Designing a minibinder for a DUF4936 domain-containing protein

The target is a DUF4936 domain-containing protein from unclassified Betaproteobacteria.

Target sequence: MNYYVYYKLDPQAVLVARSRINELFEKIQQQFGVQGRWMRRRDDPTTYMEVYEGVKDETAFEAVMATEGPAVAPNRRLERFVSA

Starting binder sequence: SKEIEEEQAKNNLDILEEIYHDFKAMAESGKYSKEQLINIYKQLAQYVKEIYAKFKKVLEEDPELLKQYRKVKRLFRKAKKLAENQ

Here is the predicted structure of the unmutated complex.
């Protein structure tokens, strides 16, 4: 399963989020073997996206995202994609 | 493993140096209040403490990482002064 998680961050929250996203990526790599990527929308620089591709244990991953994700940003949207 | 922990410690310290430079630019921009900058500083300072606690053993055993950590602490003492002087 491929996961795309997006949210908005105020500029003052970005520095703290940058520190927390690295910690989250380390946990996801350790538990799921997936390297996360952190991206910013080109045309709306308040919008950020986390990308996690090739996750096998969906139930465990979604539970970790619900528990650990809020440390990076509140009001997270999680979308699930498969190959077309 | 020890190699993974050394890589993670180095990456975290590199990120903290980048965060300091961005914080300095934020403080010098005049766009943020003293209260906003102090609040951001406190959260970042807590993160520096968490990194030390997580990687203490690796930092104490690797002179180059320990030197980088000491540099990060010096930078974040400067960050505190930048926030307080707004």
């Amino acid at each position: 399963m491929n996961y795309y998680v997006y949210y908005k961050l105020d500029p003052q929250a970005v520095l703290v989020a940058r520190s927390r996203i690295n910690e989250l990526f380390e946990k996801i790599q350790q538990q799921f073997g997936v390297q996360g990527r952190w991206m910013r929308r080109r045309d709306d620089p308040t919008t950020y996206m986390e990308v996690y591709e090739g996750v096998k244990d969906e139930t465990a991953f979604e539970a970790v995202m619900a528990t650990e994700g809020p440390a990076v940003a509140p009001n997270r949207r999680l979308e699930r994609f498969v190959s077309a | 493993s020890k190699e993974i922990e050394e890589e993670q410690a180095k990456n975290n310290l590199d990120i903290l140096e980048e965060i300091y430079h961005d914080f300095k630019a934020m403080a010098e921009s005049g766009k943020y209040s003293k209260e906003q900058l102090i609040n951001i500083y406190k959260q970042l300072a807590q993160y520096v403490k968490e990194i030390y606690a997580k990687f203490k053993k690796v930092l104490e055993e690797d002179p180059e990482l320990l030197k980088q950590y000491r540099k990060v602490k010096r930078l974040f003492r400067k960050a505190k002064k930048l926030a307080e002087n707004q």

All structures and binding changes here are computed predictions, not measurements.

Problem: Evaluate how Q8M affects this binder compared with the starting design.

Solution: It is predicted to outperform the start and becomes the running best. In the binder's first helix, Met8 rests against target Glu26 as Gln8 did, while binder Tyr47 gains a hydrogen bond to target Asn22. The less polar side chain may be easier to bury.

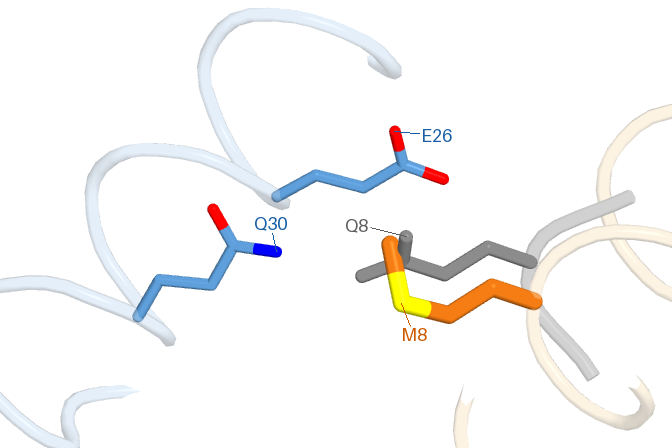
Q8M near target Glu26 and Gln30, with the old side chain gray, the new one orange and target residues blue. The close-ups each come from a single predicted structure, whose polar contacts are dashed; the text follows the consensus of the predictions, so the two can differ.

Problem: What verdict would you give N12G+I40V+Y47F+F55Y for binding the target?

Solution: Favourable; predicted binding rises, and all four mutations are kept. In the binder's second helix, Val40 adds target Leu15 to its Gln12 contact, Phe47 trades a hydrogen bond with target Asn22 for packing against Arg20, and position 55 stays off the interface. Gly12 gives up hydrogen bonds to target Asn22 and Glu26. Better packing may outweigh the lost polar bonds, but no single mutation can be credited.

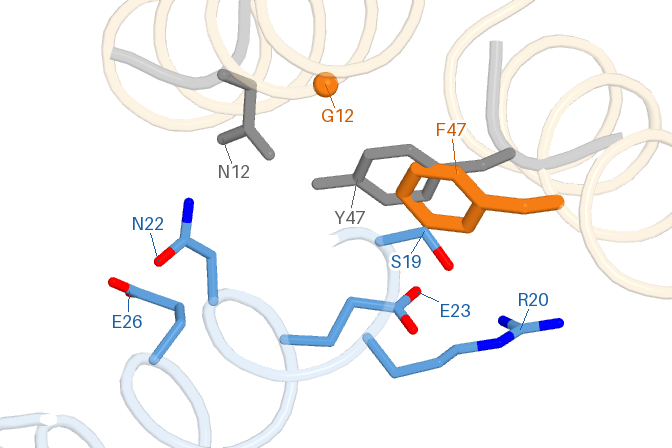
Y47F and N12G with target Ser19, Arg20, Asn22, Glu23 and Glu26.

Problem: How does F47M change affinity for the target?

Solution: Predicted affinity hardly moves, so Phe47 stays. Met47 keeps target Ser19 and Arg20 and exchanges Glu23 for Val16. A long hydrophobic side chain apparently serves as well as a ring here.

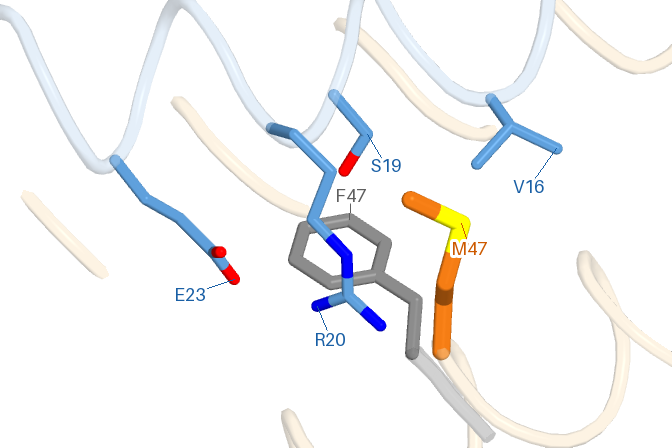
F47M with target Val16, Ser19, Arg20 and Glu23.

Problem: My colleague wonders how I4R+M8A+F23Q+Q46G compares with the running best. What is your opinion?

Solution: It is predicted to bind far more poorly and is dropped. The model cannot place this candidate reliably, so its contacts are unknown. Binder Ile4 and Gln46 only grazed the target, whereas Met8 lay against target Glu26 and Phe23 against Leu15. Losing those two hydrophobic side chains is a plausible cause, though glycine could also weaken the second helix.

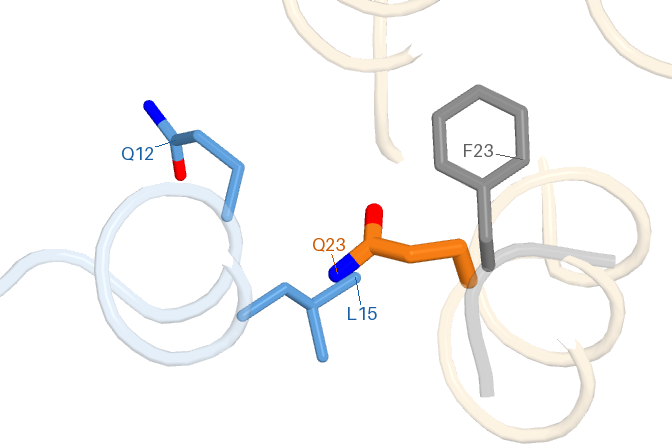
F23Q laid onto the earlier design's pose, with target Gln12 and Leu15.

Problem: Could you describe how M26I+E50D fares against the running best?

Solution: It fares worse in the prediction and is set aside. Binder Ile26 keeps target Leu15 and swaps Gln12 for Pro11. In the second helix, Asp50 loses the salt bridge Glu50 made with target Arg20, perhaps because it is too short, and binder Phe47 slips off Arg20 and Glu23. This candidate cannot separate the two mutations.

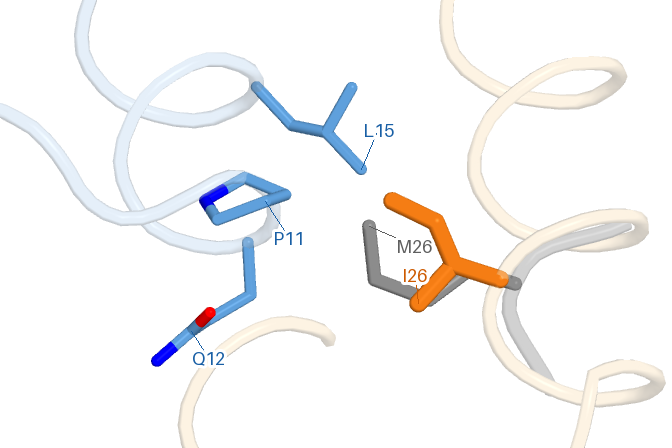
M26I with target Pro11, Gln12 and Leu15.

Problem: Does I15V+I38L+V40I+I51V leave binding unchanged?

Solution: No, predicted binding goes down, and the running best stands. Binder Ile15 packed against target Arg18, which the smaller Val15 only brushes. Ile40 keeps target Gln12 but loses Leu15, while positions 38 and 51 have no lasting target contact. Looser packing may be responsible, despite a new hydrogen bond from binder Gln36 to target Gln12.

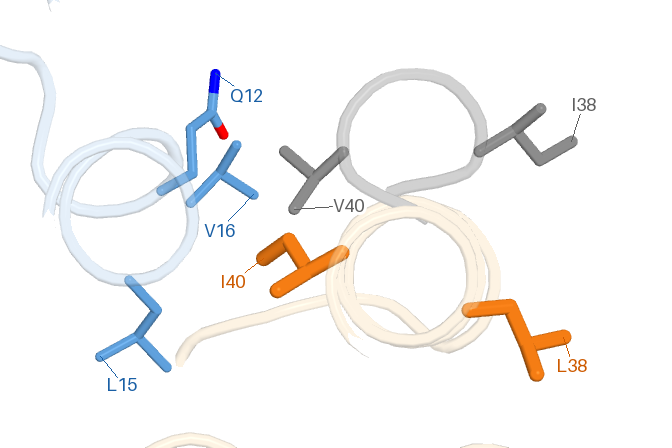
V40I and I38L with target Gln12, Leu15 and Val16.

Problem: Evaluate how Q43T affects this binder compared with the running best.

Solution: It is predicted to underperform by a wide margin and is discarded. Gln43, in the binder's second helix, lies against target Val16, and with threonine no dependable complex emerges. Threonine is shorter and branches near the backbone, so it may both miss Val16 and suit the helix less.

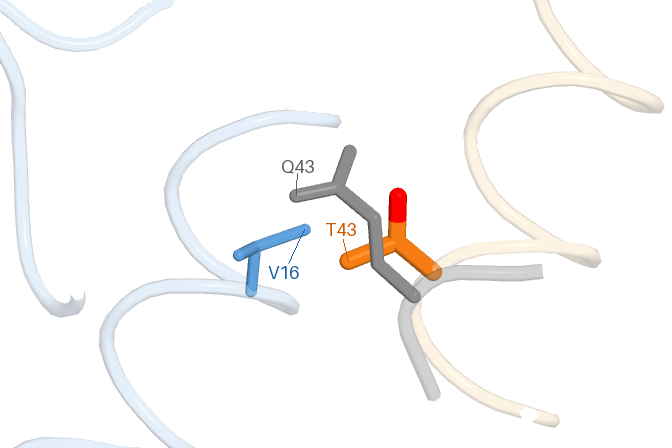
Q43T beside target Val16.

Problem: What verdict would you give G12N+Y32T?

Solution: Favourable; computed binding goes up, and this is the new running best. Binder Asn12 returns without its original hydrogen bonds to the target. In the loop after the first helix, Thr32 only skims target Gln12, where Tyr32 packed. Binder Lys54 regains a salt bridge with target Glu26, but it also did so in two poorer candidates, so the contacts do not explain the gain.

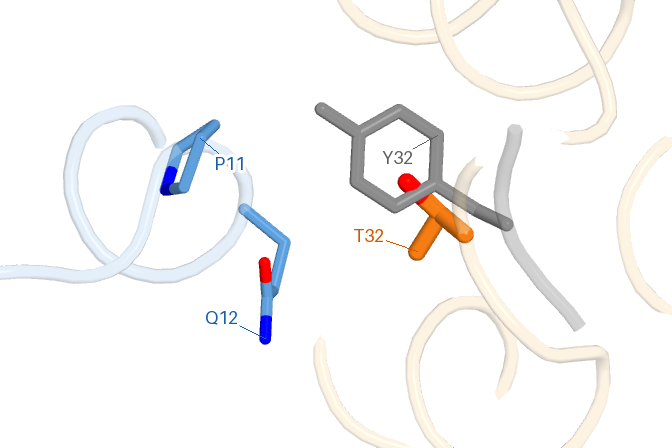
Y32T near target Pro11 and Gln12.

Problem: How does F23V change affinity for the target?

Solution: It sharply lowers predicted affinity, and Phe23 stays. That ring, in the binder's first helix, packs against target Leu15, and with valine the model finds no trustworthy arrangement. Valine is hydrophobic too, but probably too small to fill the space.

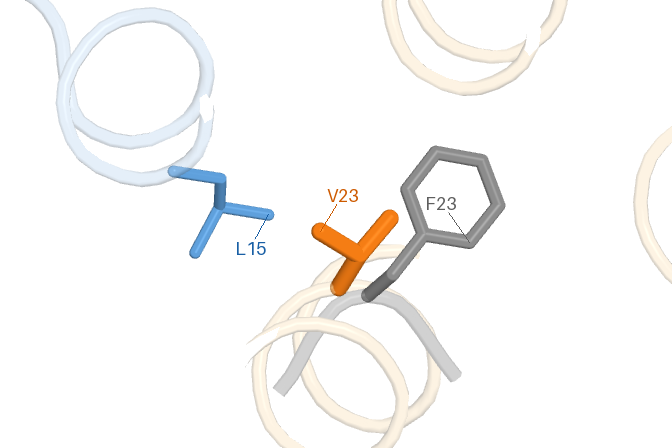
F23V laid onto the earlier design's pose, beside target Leu15.

Problem: A colleague asks whether F23I strengthens or weakens binding. What do you think?

Solution: It greatly weakens predicted binding and is not kept. The placement on the target is again uncertain. One more carbon than valine does not help, which suggests that the reach or flat shape of phenylalanine matters against target Leu15.

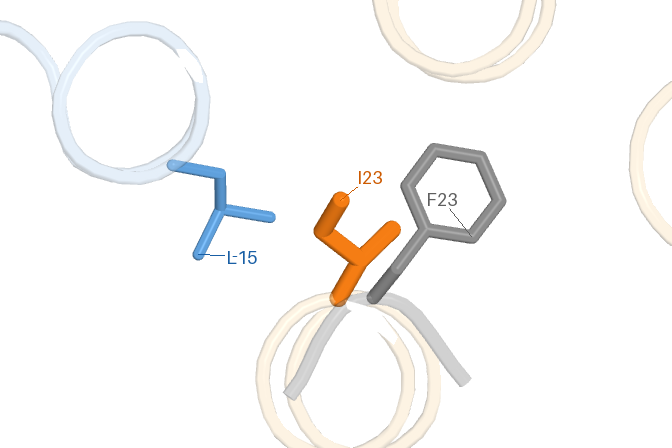
F23I laid onto the earlier design's pose, beside target Leu15.

Problem: How does E18W fare against the running best?

Solution: It fares far worse in the model, so Glu18 remains. Binder Glu18 and Asp22, a turn apart in the first helix, both form salt bridges with target Arg18. Trp18 finds no stable contact, and the Asp22 bridge disappears too. The arginine seems to need negative charge, which bulk cannot replace.

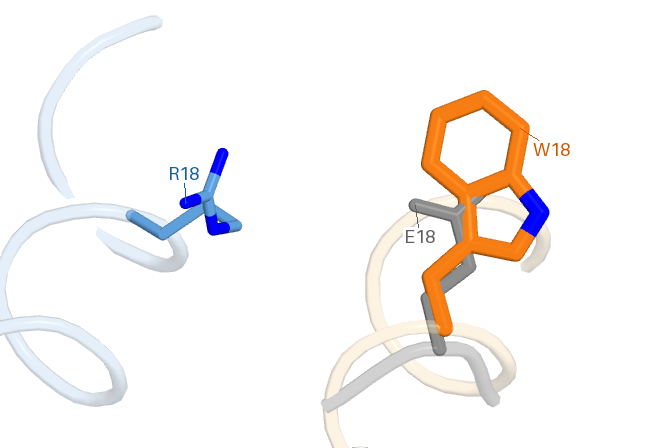
E18W near target Arg18.

Problem: Does M26I on its own leave binding unchanged?

Solution: No, predicted binding goes up, and Ile26 is carried forward. Late in the binder's first helix, Met26 touches target Pro11 and Gln12; Ile26 keeps both and adds Leu15. Binder Thr32 settles against Gln12, and Val40 shifts from Leu15 to Val16. The branched side chain appears to fit this patch more snugly. That points to E50D as the earlier pair's liability, although the surrounding design has since changed.

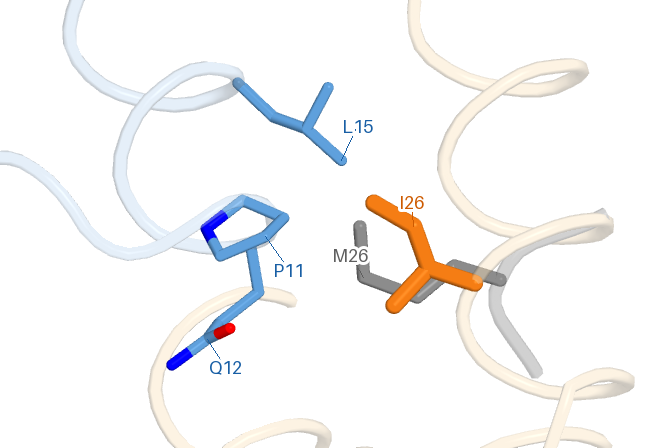
M26I with target Pro11, Gln12 and Leu15.

Problem: Evaluate how E18D+Q43M+F47R+E50K affects this binder compared with the running best.

Solution: Its predicted binding falls far below that of the running best, which stands. Binder Met43 still meets target Val16, and Arg47 gains a salt bridge to Glu23 and a hydrogen bond to the Ser19 backbone. However, the shorter Asp18 loses the bridge to target Arg18, and the positive Lys50 loses the bridge to Arg20. Giving up both probably outweighs the gains.

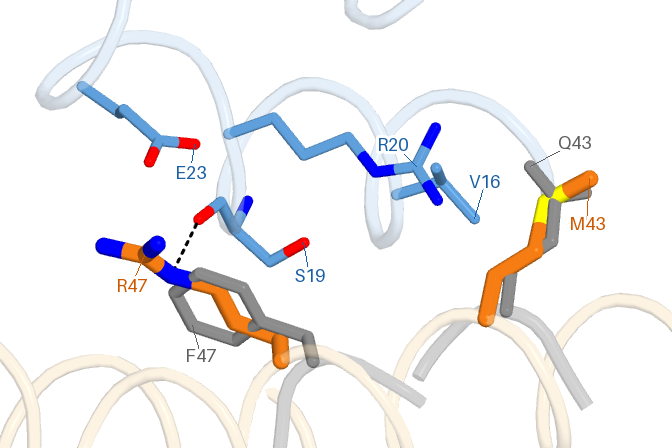
F47R and Q43M with target Val16, Ser19, Arg20 and Glu23.

Problem: What verdict would you give Q36R+F47T?

Solution: Strongly unfavourable; predicted binding drops, and neither mutation is kept. Binder Gln36 scarcely reached the target, and Arg36 forms a salt bridge with Asp10 in a target loop. But Thr47 retains only target Ser19, losing Arg20, and the bridge from binder Glu50 to Arg20 also goes. A large side chain at 47 may help hold that arginine in place.

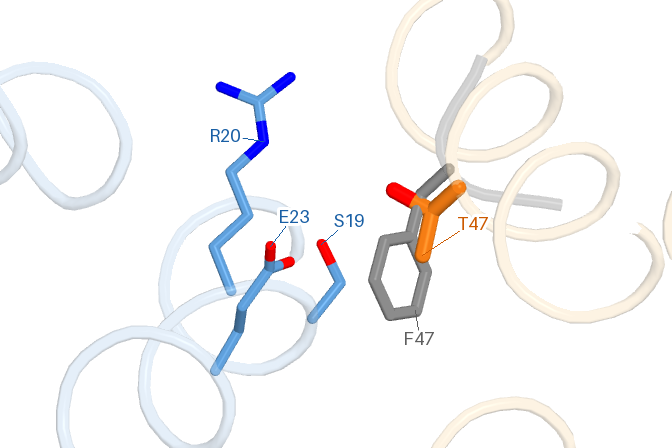
F47T with target Ser19, Arg20 and Glu23.

Problem: How does N39G change affinity for the target?

Solution: Predicted affinity stays about level, and Asn39 is retained. Neither residue at this position in the binder's second helix makes a lasting target contact, which fits the flat result.

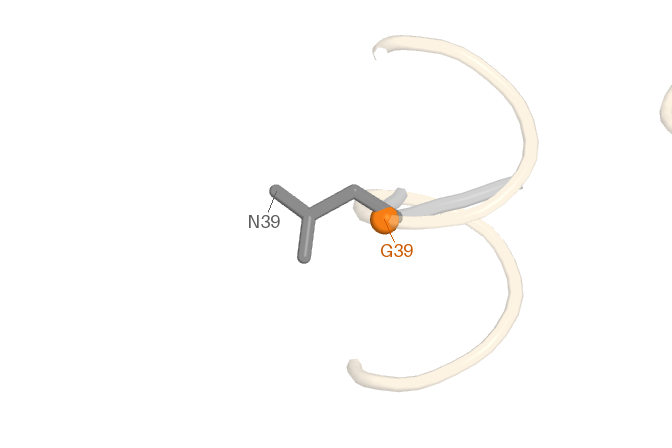
N39G, with no target residue close enough to be drawn.

Problem: My colleague is curious how E18A+I26L+V40W+F47H compares with the running best. What is your view?

Solution: It is predicted to bind far more poorly and is dropped, with no reliable placement on the target. Binder Ala18 cannot form the salt bridge to target Arg18, Leu26 reshapes the contact with Pro11, Gln12 and Leu15, Trp40 may crowd Gln12 and Val16, and His47 is more polar than the ring that met Ser19 and Arg20. Any of these could contribute.

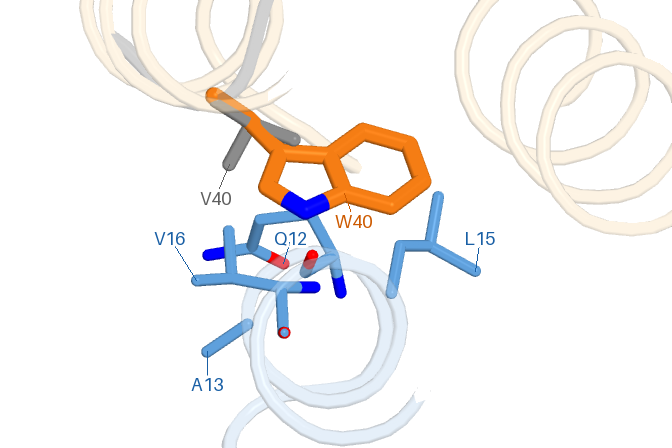
V40W laid onto the earlier design's pose, with target Gln12, Ala13, Leu15 and Val16.

The best design overall carries Q8M+M26I+Y32T+I40V+Y47F+F55Y, with Asn12 restored. It is predicted to bind far better than the start, through a confidently modelled interface.

Final sequence: SKEIEEEMAKNNLDILEEIYHDFKAIAESGKTSKEQLINVYKQLAQFVKEIYAKYKKVLEEDPELLKQYRKVKRLFRKAKKLAENQ

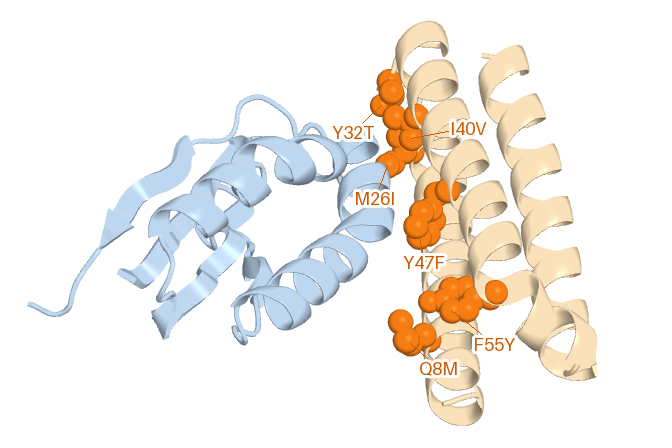
The whole final complex, with the target pale blue, the binder pale orange and side chains that differ from the start as orange spheres.

The predictions favor hydrophobic packing along the target's helical surface from Pro11 to Arg20. Target Leu15 is central, met by binder Ile19, Phe23, Ile26 and Leu44, with phenylalanine preferred at 23 and isoleucine over methionine at 26. Binder Val40 and Gln43 cover target Val16, and position 47 suits a large hydrophobic residue, phenylalanine or methionine, against Ser19 and Arg20.

Around this patch they favor complementary charges: binder Glu18 and Asp22 for target Arg18, Glu50 for Arg20, and Lys54 for Glu26. They disfavor valine or isoleucine at 23, threonine at 43 and tryptophan at 18. On the weaker evidence of combined mutations, it is also best to avoid shortening the glutamates at 18 and 50, reversing the charge at 50, or putting a small or polar residue at 47.